Side-chain changes in a minibinder against a streptococcal TetR/AcrR family protein

The target is the TetR/AcrR family transcriptional regulator C-terminal domain-containing protein from Streptococcus.

Target sequence: MLFFSELNQIMKSHLSFYQIIAQKNAYAYLIKDFSRILEKGLGQHYLKNHSSFENRLKIRYMVNGIMGVYINWLARPENISENELIVILSEMLEHNLCILIDK

Starting binder sequence: GREAYEEAIERAAIEVARRVRAAVAAKKAREGVTEESDAAEEFRVVQEVAEELKAETDPSNEPARRVYDLLIRLSKLFRRYYLDLKAASN

Predicted complex (target, then binder):
Amino acid sequence: MLFFSELNQIMKSHLSFYQIIAQKNAYAYLIKDFSRILEKGLGQHYLKNHSSFENRLKIRYMVNGIMGVYINWLARPENISENELIVILSEMLEHNLCILIDK
Amino acid sequence: GREAYEEAIERAAIEVARRVRAAVAAKKAREGVTEESDAAEEFRVVQEVAEELKAETDPSNEPARRVYDLLIRLSKLFRRYYLDLKAASN
Repeated sequence: MLFFSELNQIMKSHLSFYQIIAQKNAYAYLIKDFSRILEKGLGQHYLKNHSSFENRLKIRYMVNGIMGVYINWLARPENISENELIVILSEMLEHNLCILIDK
Repeated sequence: GREAYEEAIERAAIEVARRVRAAVAAKKAREGVTEESDAAEEFRVVQEVAEELKAETDPSNEPARRVYDLLIRLSKLFRRYYLDLKAASN
């Protein structure tokens, strides 16, 4: 819950600016390093003794998929409020992490 | 216009990425480390690089400075989140 709430507060500080770049592929450059670093960290931490190709793909799917959904919403919110989105994405993140941790 | 704005954003992001990679590589060389760097440390390097670039950038270059401000705030958020996850799973 806290992560996406704080992420959204950061984006709201200059919302129109970040919406413009989210509507173009330029946003990929801004997020690329954060996704890569987070994938590495989660893999190092959660897969230390159980690193398999499948589990690494699950982490990549989770990180890039959830961030991609947020960026797409920022660019084109449709009729989804920020509070609804924060709840949905936070639940998806927690769910995917629970699956990785329990294994 | 908008294309020039987007180009300024892209250049700023690419420069951060380039400097982060150089800073990580230089640290590994000085310390003789062959293992991959810790994610929390890499987030901190992103923060430091963005802070340096912001300080070097003319205040009139608003798009670049906004990119650096974003990267500073994101690096702090991601690092905290990652460290909190590590702490909770221990």

All structures and binding outcomes described here are computed predictions, and none comes from an experiment.

If A39Y is made in the starting binder, the initial baseline, binding is predicted to weaken. Ala39, in the second helix, only grazes target Ile37, Gly41 and Gln44, whereas tyrosine rests against these and Lys40. Binder Ser37 and Glu42 lose their hydrogen bonds and salt bridge to Lys40, suggesting that the ring displaces useful polar contacts.

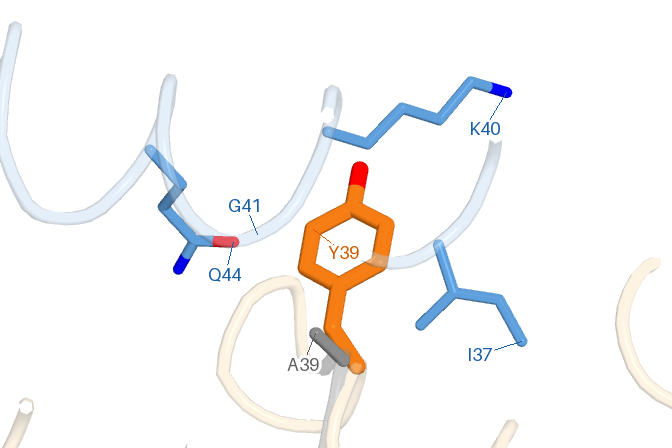
A39Y beside target Ile37, Lys40, Gly41 and Gln44, with the old side chain gray, the new one orange and target residues blue. Only one of the repeated predictions is pictured each time, with dashes for its possible hydrogen bonds; only those that persist from model to model count as bonds in the text.

Introducing Y82S gives no real shift in predicted binding. Tyr82, in the third helix, lies against target Gly41 and hydrogen-bonds to its backbone, while serine makes no lasting contact. Binder Leu85 gains contacts with target Leu42 and His45, which may compensate.

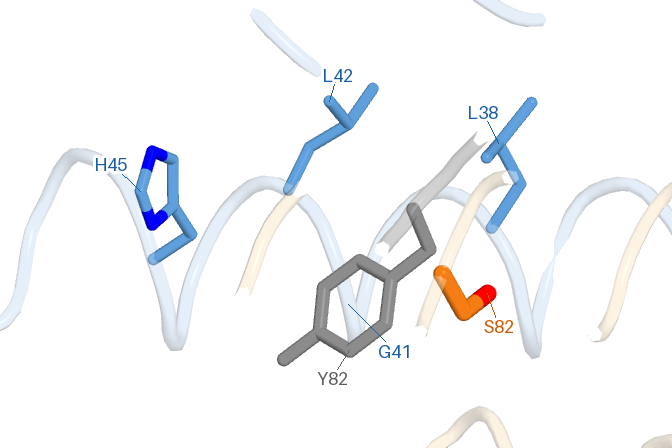
Y82S with target Leu38, Gly41, Leu42 and His45.

Swapped into the baseline, F78L leaves modelled binding about the same. Phe78, in the third helix, sits against target Phe3, Phe34, Leu38 and Met67. Leucine retains all but Met67, so this nonpolar patch apparently does not require an aromatic ring.

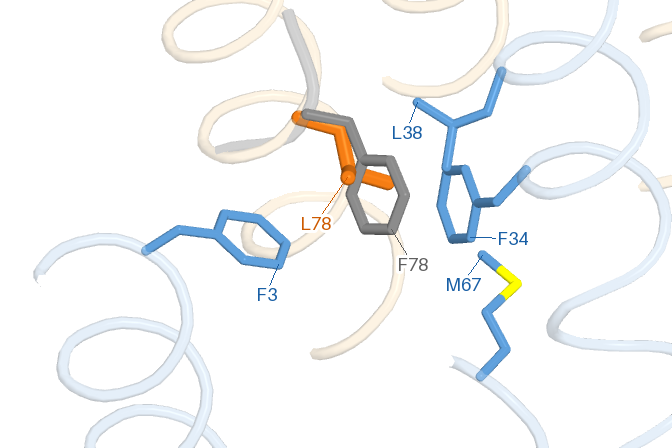
F78L with target Phe3, Phe34, Leu38 and Met67.

Once L70K is in the sequence, predicted affinity is higher. Leu70, in the third helix, contacts target Met11 and Tyr18. Lysine instead lies along Ile10 and Tyr27, hydrogen-bonding to Tyr27 and the backbone of Met11 and Ser13. A long chain with a polar tip may suit this mixed surface. The variant becomes the baseline.

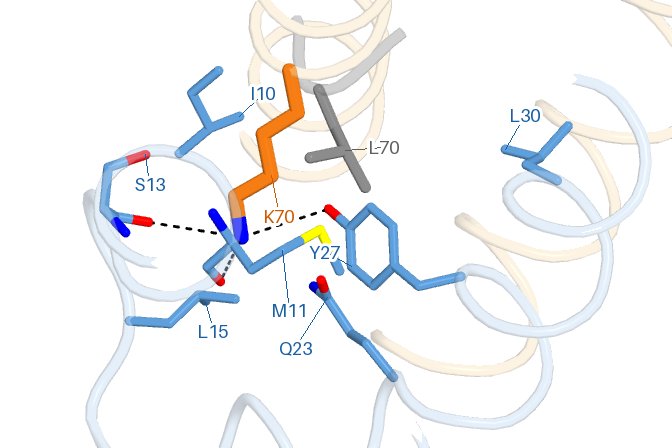
L70K with target residues including Ile10, Met11, Ser13 and Tyr27.

The computed effect of F78Y on binding is detrimental. Both rings contact target Phe3, Phe34 and Leu38, but the added hydroxyl is probably costly to bury among them. Elsewhere, binder Glu42 loses its salt bridge to target Arg36.

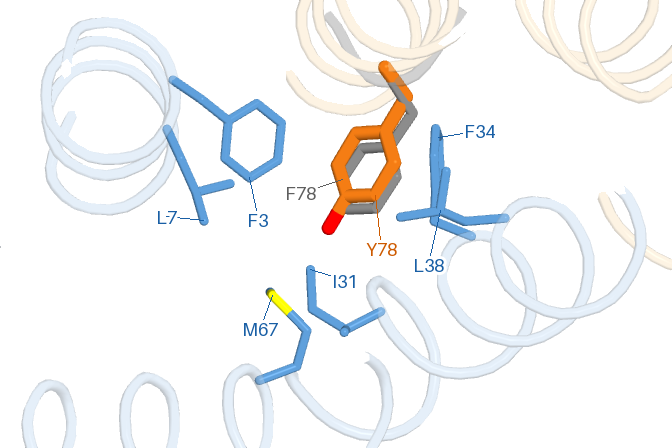
F78Y with target Phe3, Leu7, Ile31, Phe34, Leu38 and Met67.

L77V appears neutral for predicted binding. Leu77, in the third helix, meets target Phe3, Glu6, Leu7 and Ile10. Valine no longer reaches Leu7 but keeps the rest, and a shorter nonpolar side chain seems sufficient.

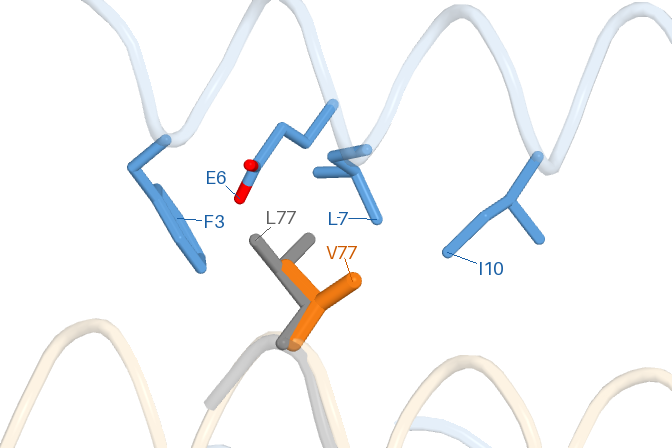
L77V with target Phe3, Glu6, Leu7 and Ile10.

If L77E is made, binding is expected to be severely compromised. The binder shifts on the target, and glutamate abandons the leucine's partners for target Ile86. A carboxylate is presumably unwelcome on a largely nonpolar surface that also carries the negative charge of Glu6.

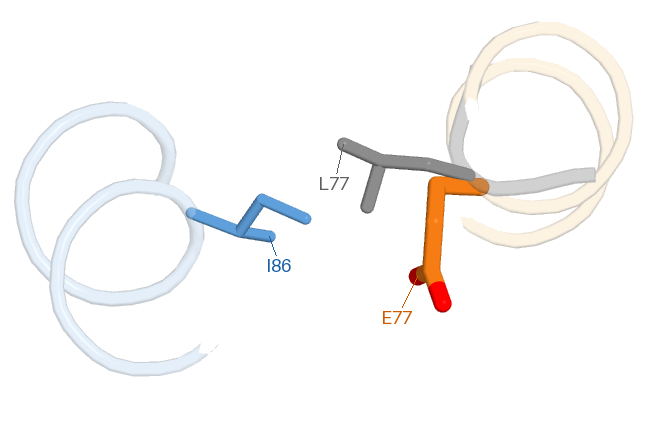
L77E with target Ile86, the old binder superimposed on the new pose.

Introducing R21K produces little change in computed binding. Arg21, in the first helix, contacts and hydrogen-bonds to target Tyr29 and forms a salt bridge with Asp33. Lysine sustains none of this, which suggests that these interactions contribute little overall.

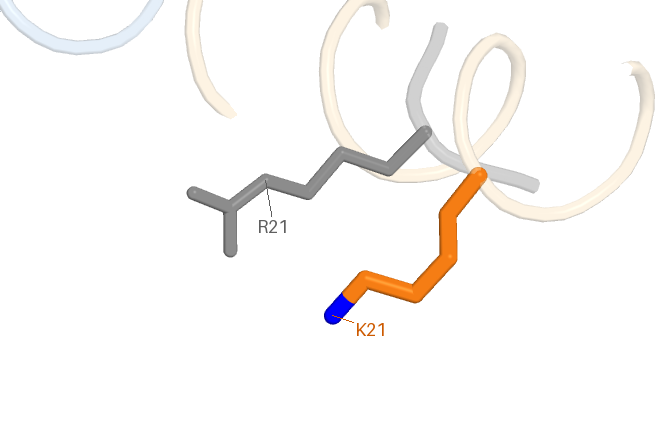
R21K, with the old binder superimposed on the new pose and no target residue near enough to draw.

Placed in the baseline, R21Y does not appreciably alter predicted binding. Tyrosine gives up the arginine's bonds and only brushes target Asp33. The position thus appears to need neither a positive charge nor a firm contact.

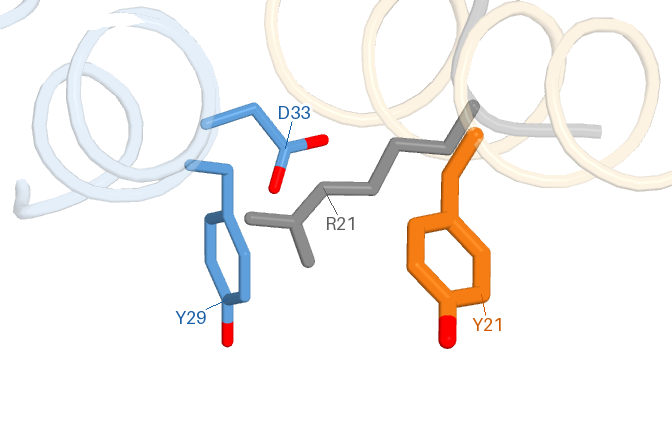
R21Y with target Tyr29 and Asp33.

With A64E in the sequence, modelled affinity is higher. Neither alanine nor glutamate at this third-helix position touches the target consistently, so direct contacts do not explain the gain. Elsewhere, binder Thr34 and Ala39 gain backbone hydrogen bonds with target Lys40 and Gln44, respectively, while binder Glu35 loses its bond to Gln44. The effect may be indirect. This variant, carrying Lys70 and Glu64, becomes the baseline.

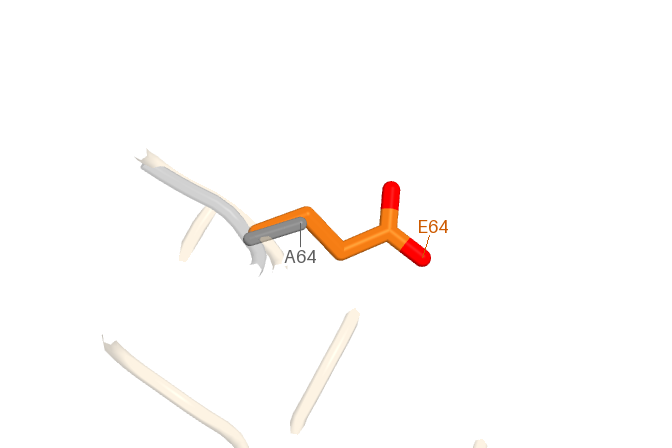
A64E, with no target residue near enough to draw.

On this new baseline, the predicted effect of F78Y is again unfavorable. Tyrosine keeps the phenylalanine's contacts with target Phe3, Phe34 and Leu38, while binder Thr34 and Ser37 lose backbone hydrogen bonds to the target. The repeated result supports the inference that the hydroxyl fits poorly here.

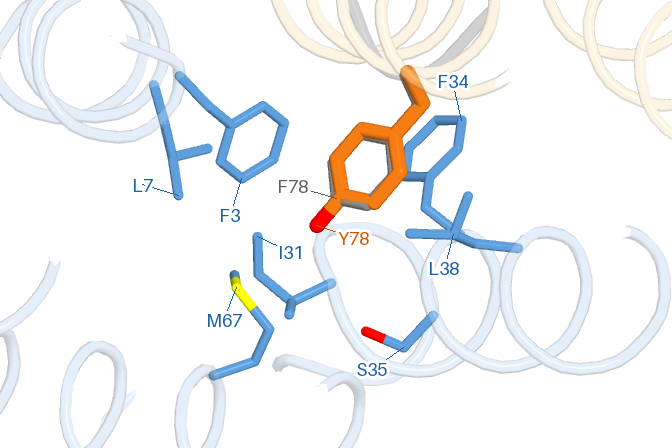
F78Y with target residues including Phe3, Phe34, Ser35 and Leu38.

F78Q appears to hurt predicted binding greatly. The complex can no longer be modelled with confidence, so no contacts can be assigned to glutamine. Replacing the ring with a polar amide probably removes the hydrophobic packing on target Phe3, Phe34 and Leu38 that leucine preserves.

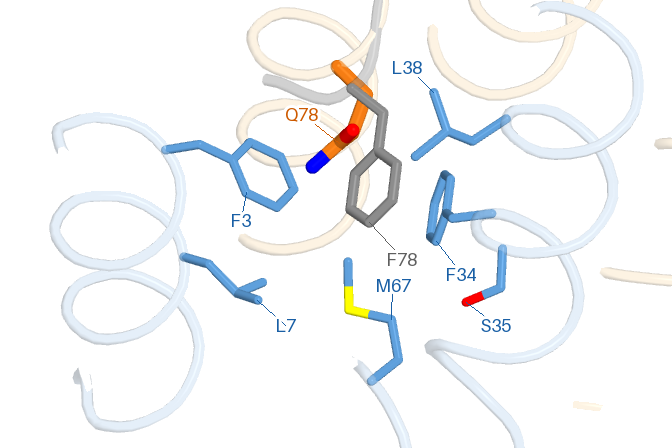
F78Q superimposed on the earlier design's pose, with target residues including Phe3, Phe34, Leu38 and Met67.

If K70L is made, restoring the original residue, binding is predicted to improve. The lysine's hydrogen bonds to the backbone of target Ile10, Met11 and Ser13 give way to leucine packing on Met11, Tyr18 and Tyr27. Binder Pro63 and Arg66 also gain contact with target Phe17. The opposite change was favored before Glu64 was present, so the preference may depend on context or reflect variation between predictions. The variant becomes the baseline.

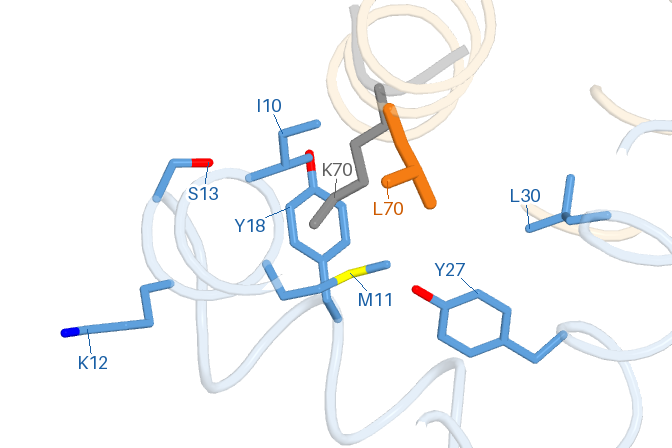
K70L with target residues including Ile10, Met11, Ser13, Tyr18 and Tyr27.

Introducing A13G brings no clear shift in modelled binding. Ala13, in the first helix, rests on target Ile21, whereas glycine only skims Ile21, Ala26 and Leu30. Binder Ala17 gains contact with Leu30, perhaps offsetting the lost methyl group.

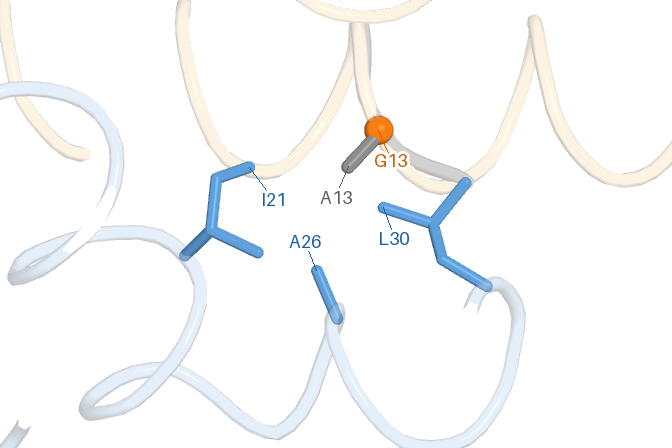
A13G with target Ile21, Ala26 and Leu30.

Swapped into the baseline, E6M leaves computed binding essentially unchanged. Binder Glu6, in the first helix, touches target Ile20 and forms a salt bridge with Lys24. Methionine lies against both, so nonpolar contact seems able to stand in for the charge pair.

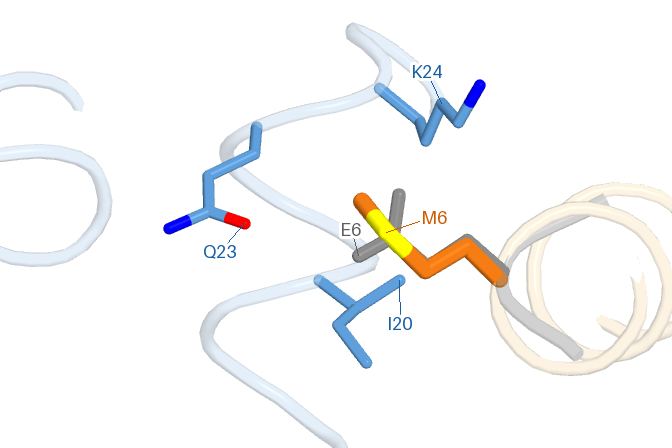
E6M with target Ile20, Gln23 and Lys24.

Once L71Y is in the sequence, expected affinity is about the same. Leucine and tyrosine at this third-helix position both contact target Leu30 and Phe34, although binder Val67 loses touch with Leu30. The site apparently accommodates a ring and hydroxyl without benefit.

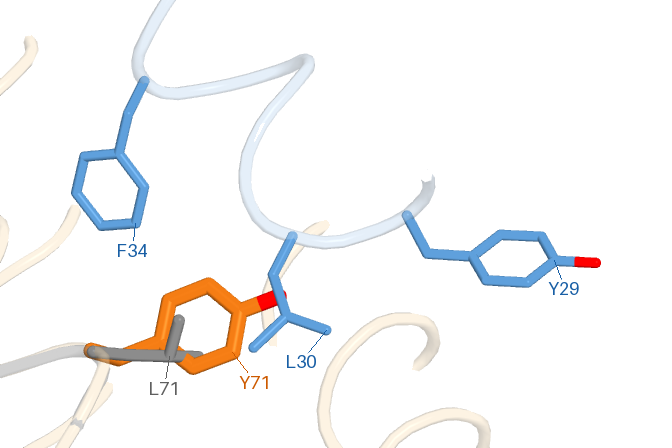
L71Y with target Tyr29, Leu30 and Phe34.

The best design overall is the baseline reached with K70L. Its interface is modelled confidently, and it is predicted to bind far better than the starting binder. Because position 70 has returned to leucine, A64E is the only net change, and its benefit is not explained by any direct contact.

Final binder sequence: GREAYEEAIERAAIEVARRVRAAVAAKKAREGVTEESDAAEEFRVVQEVAEELKAETDPSNEPERRVYDLLIRLSKLFRRYYLDLKAASN

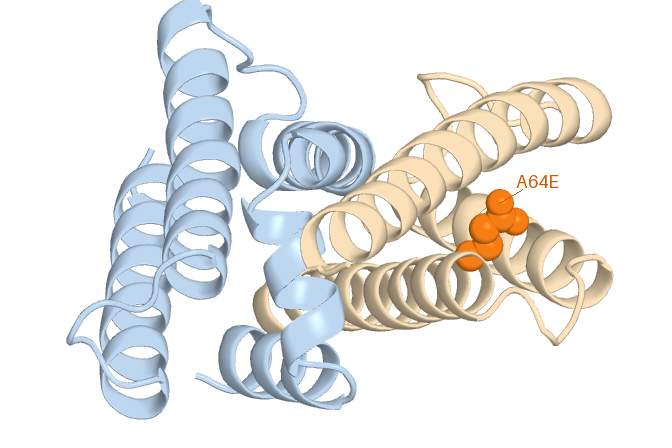
The final complex, with the target pale blue, the binder pale orange and the side chain that differs from the start as orange spheres.

The predictions favor a binder whose third helix presents nonpolar side chains to the target's hydrophobic face. Position 78 needs a hydrophobic group such as phenylalanine or leucine against target Phe3, Phe34 and Leu38, and position 77 takes leucine or valine against target Phe3 and Ile10. Position 71 accepts leucine or tyrosine. Glutamate is favored at position 64, and alongside it leucine is preferred to lysine at position 70. Binder Phe43, Val46, Leu74 and Tyr81 extend the nonpolar surface, and Glu42 pairs with target Arg36 and Lys40, although none of these binder residues is varied here.

Binder positions 6, 13, 21 and 82 tolerate the changes tried, even where a salt bridge or hydrogen bond is lost. The predictions argue most strongly against glutamate at position 77 and glutamine at position 78. They also disfavor tyrosine at position 78, and at position 39, where the small alanine appears to leave room for polar contacts with target Lys40.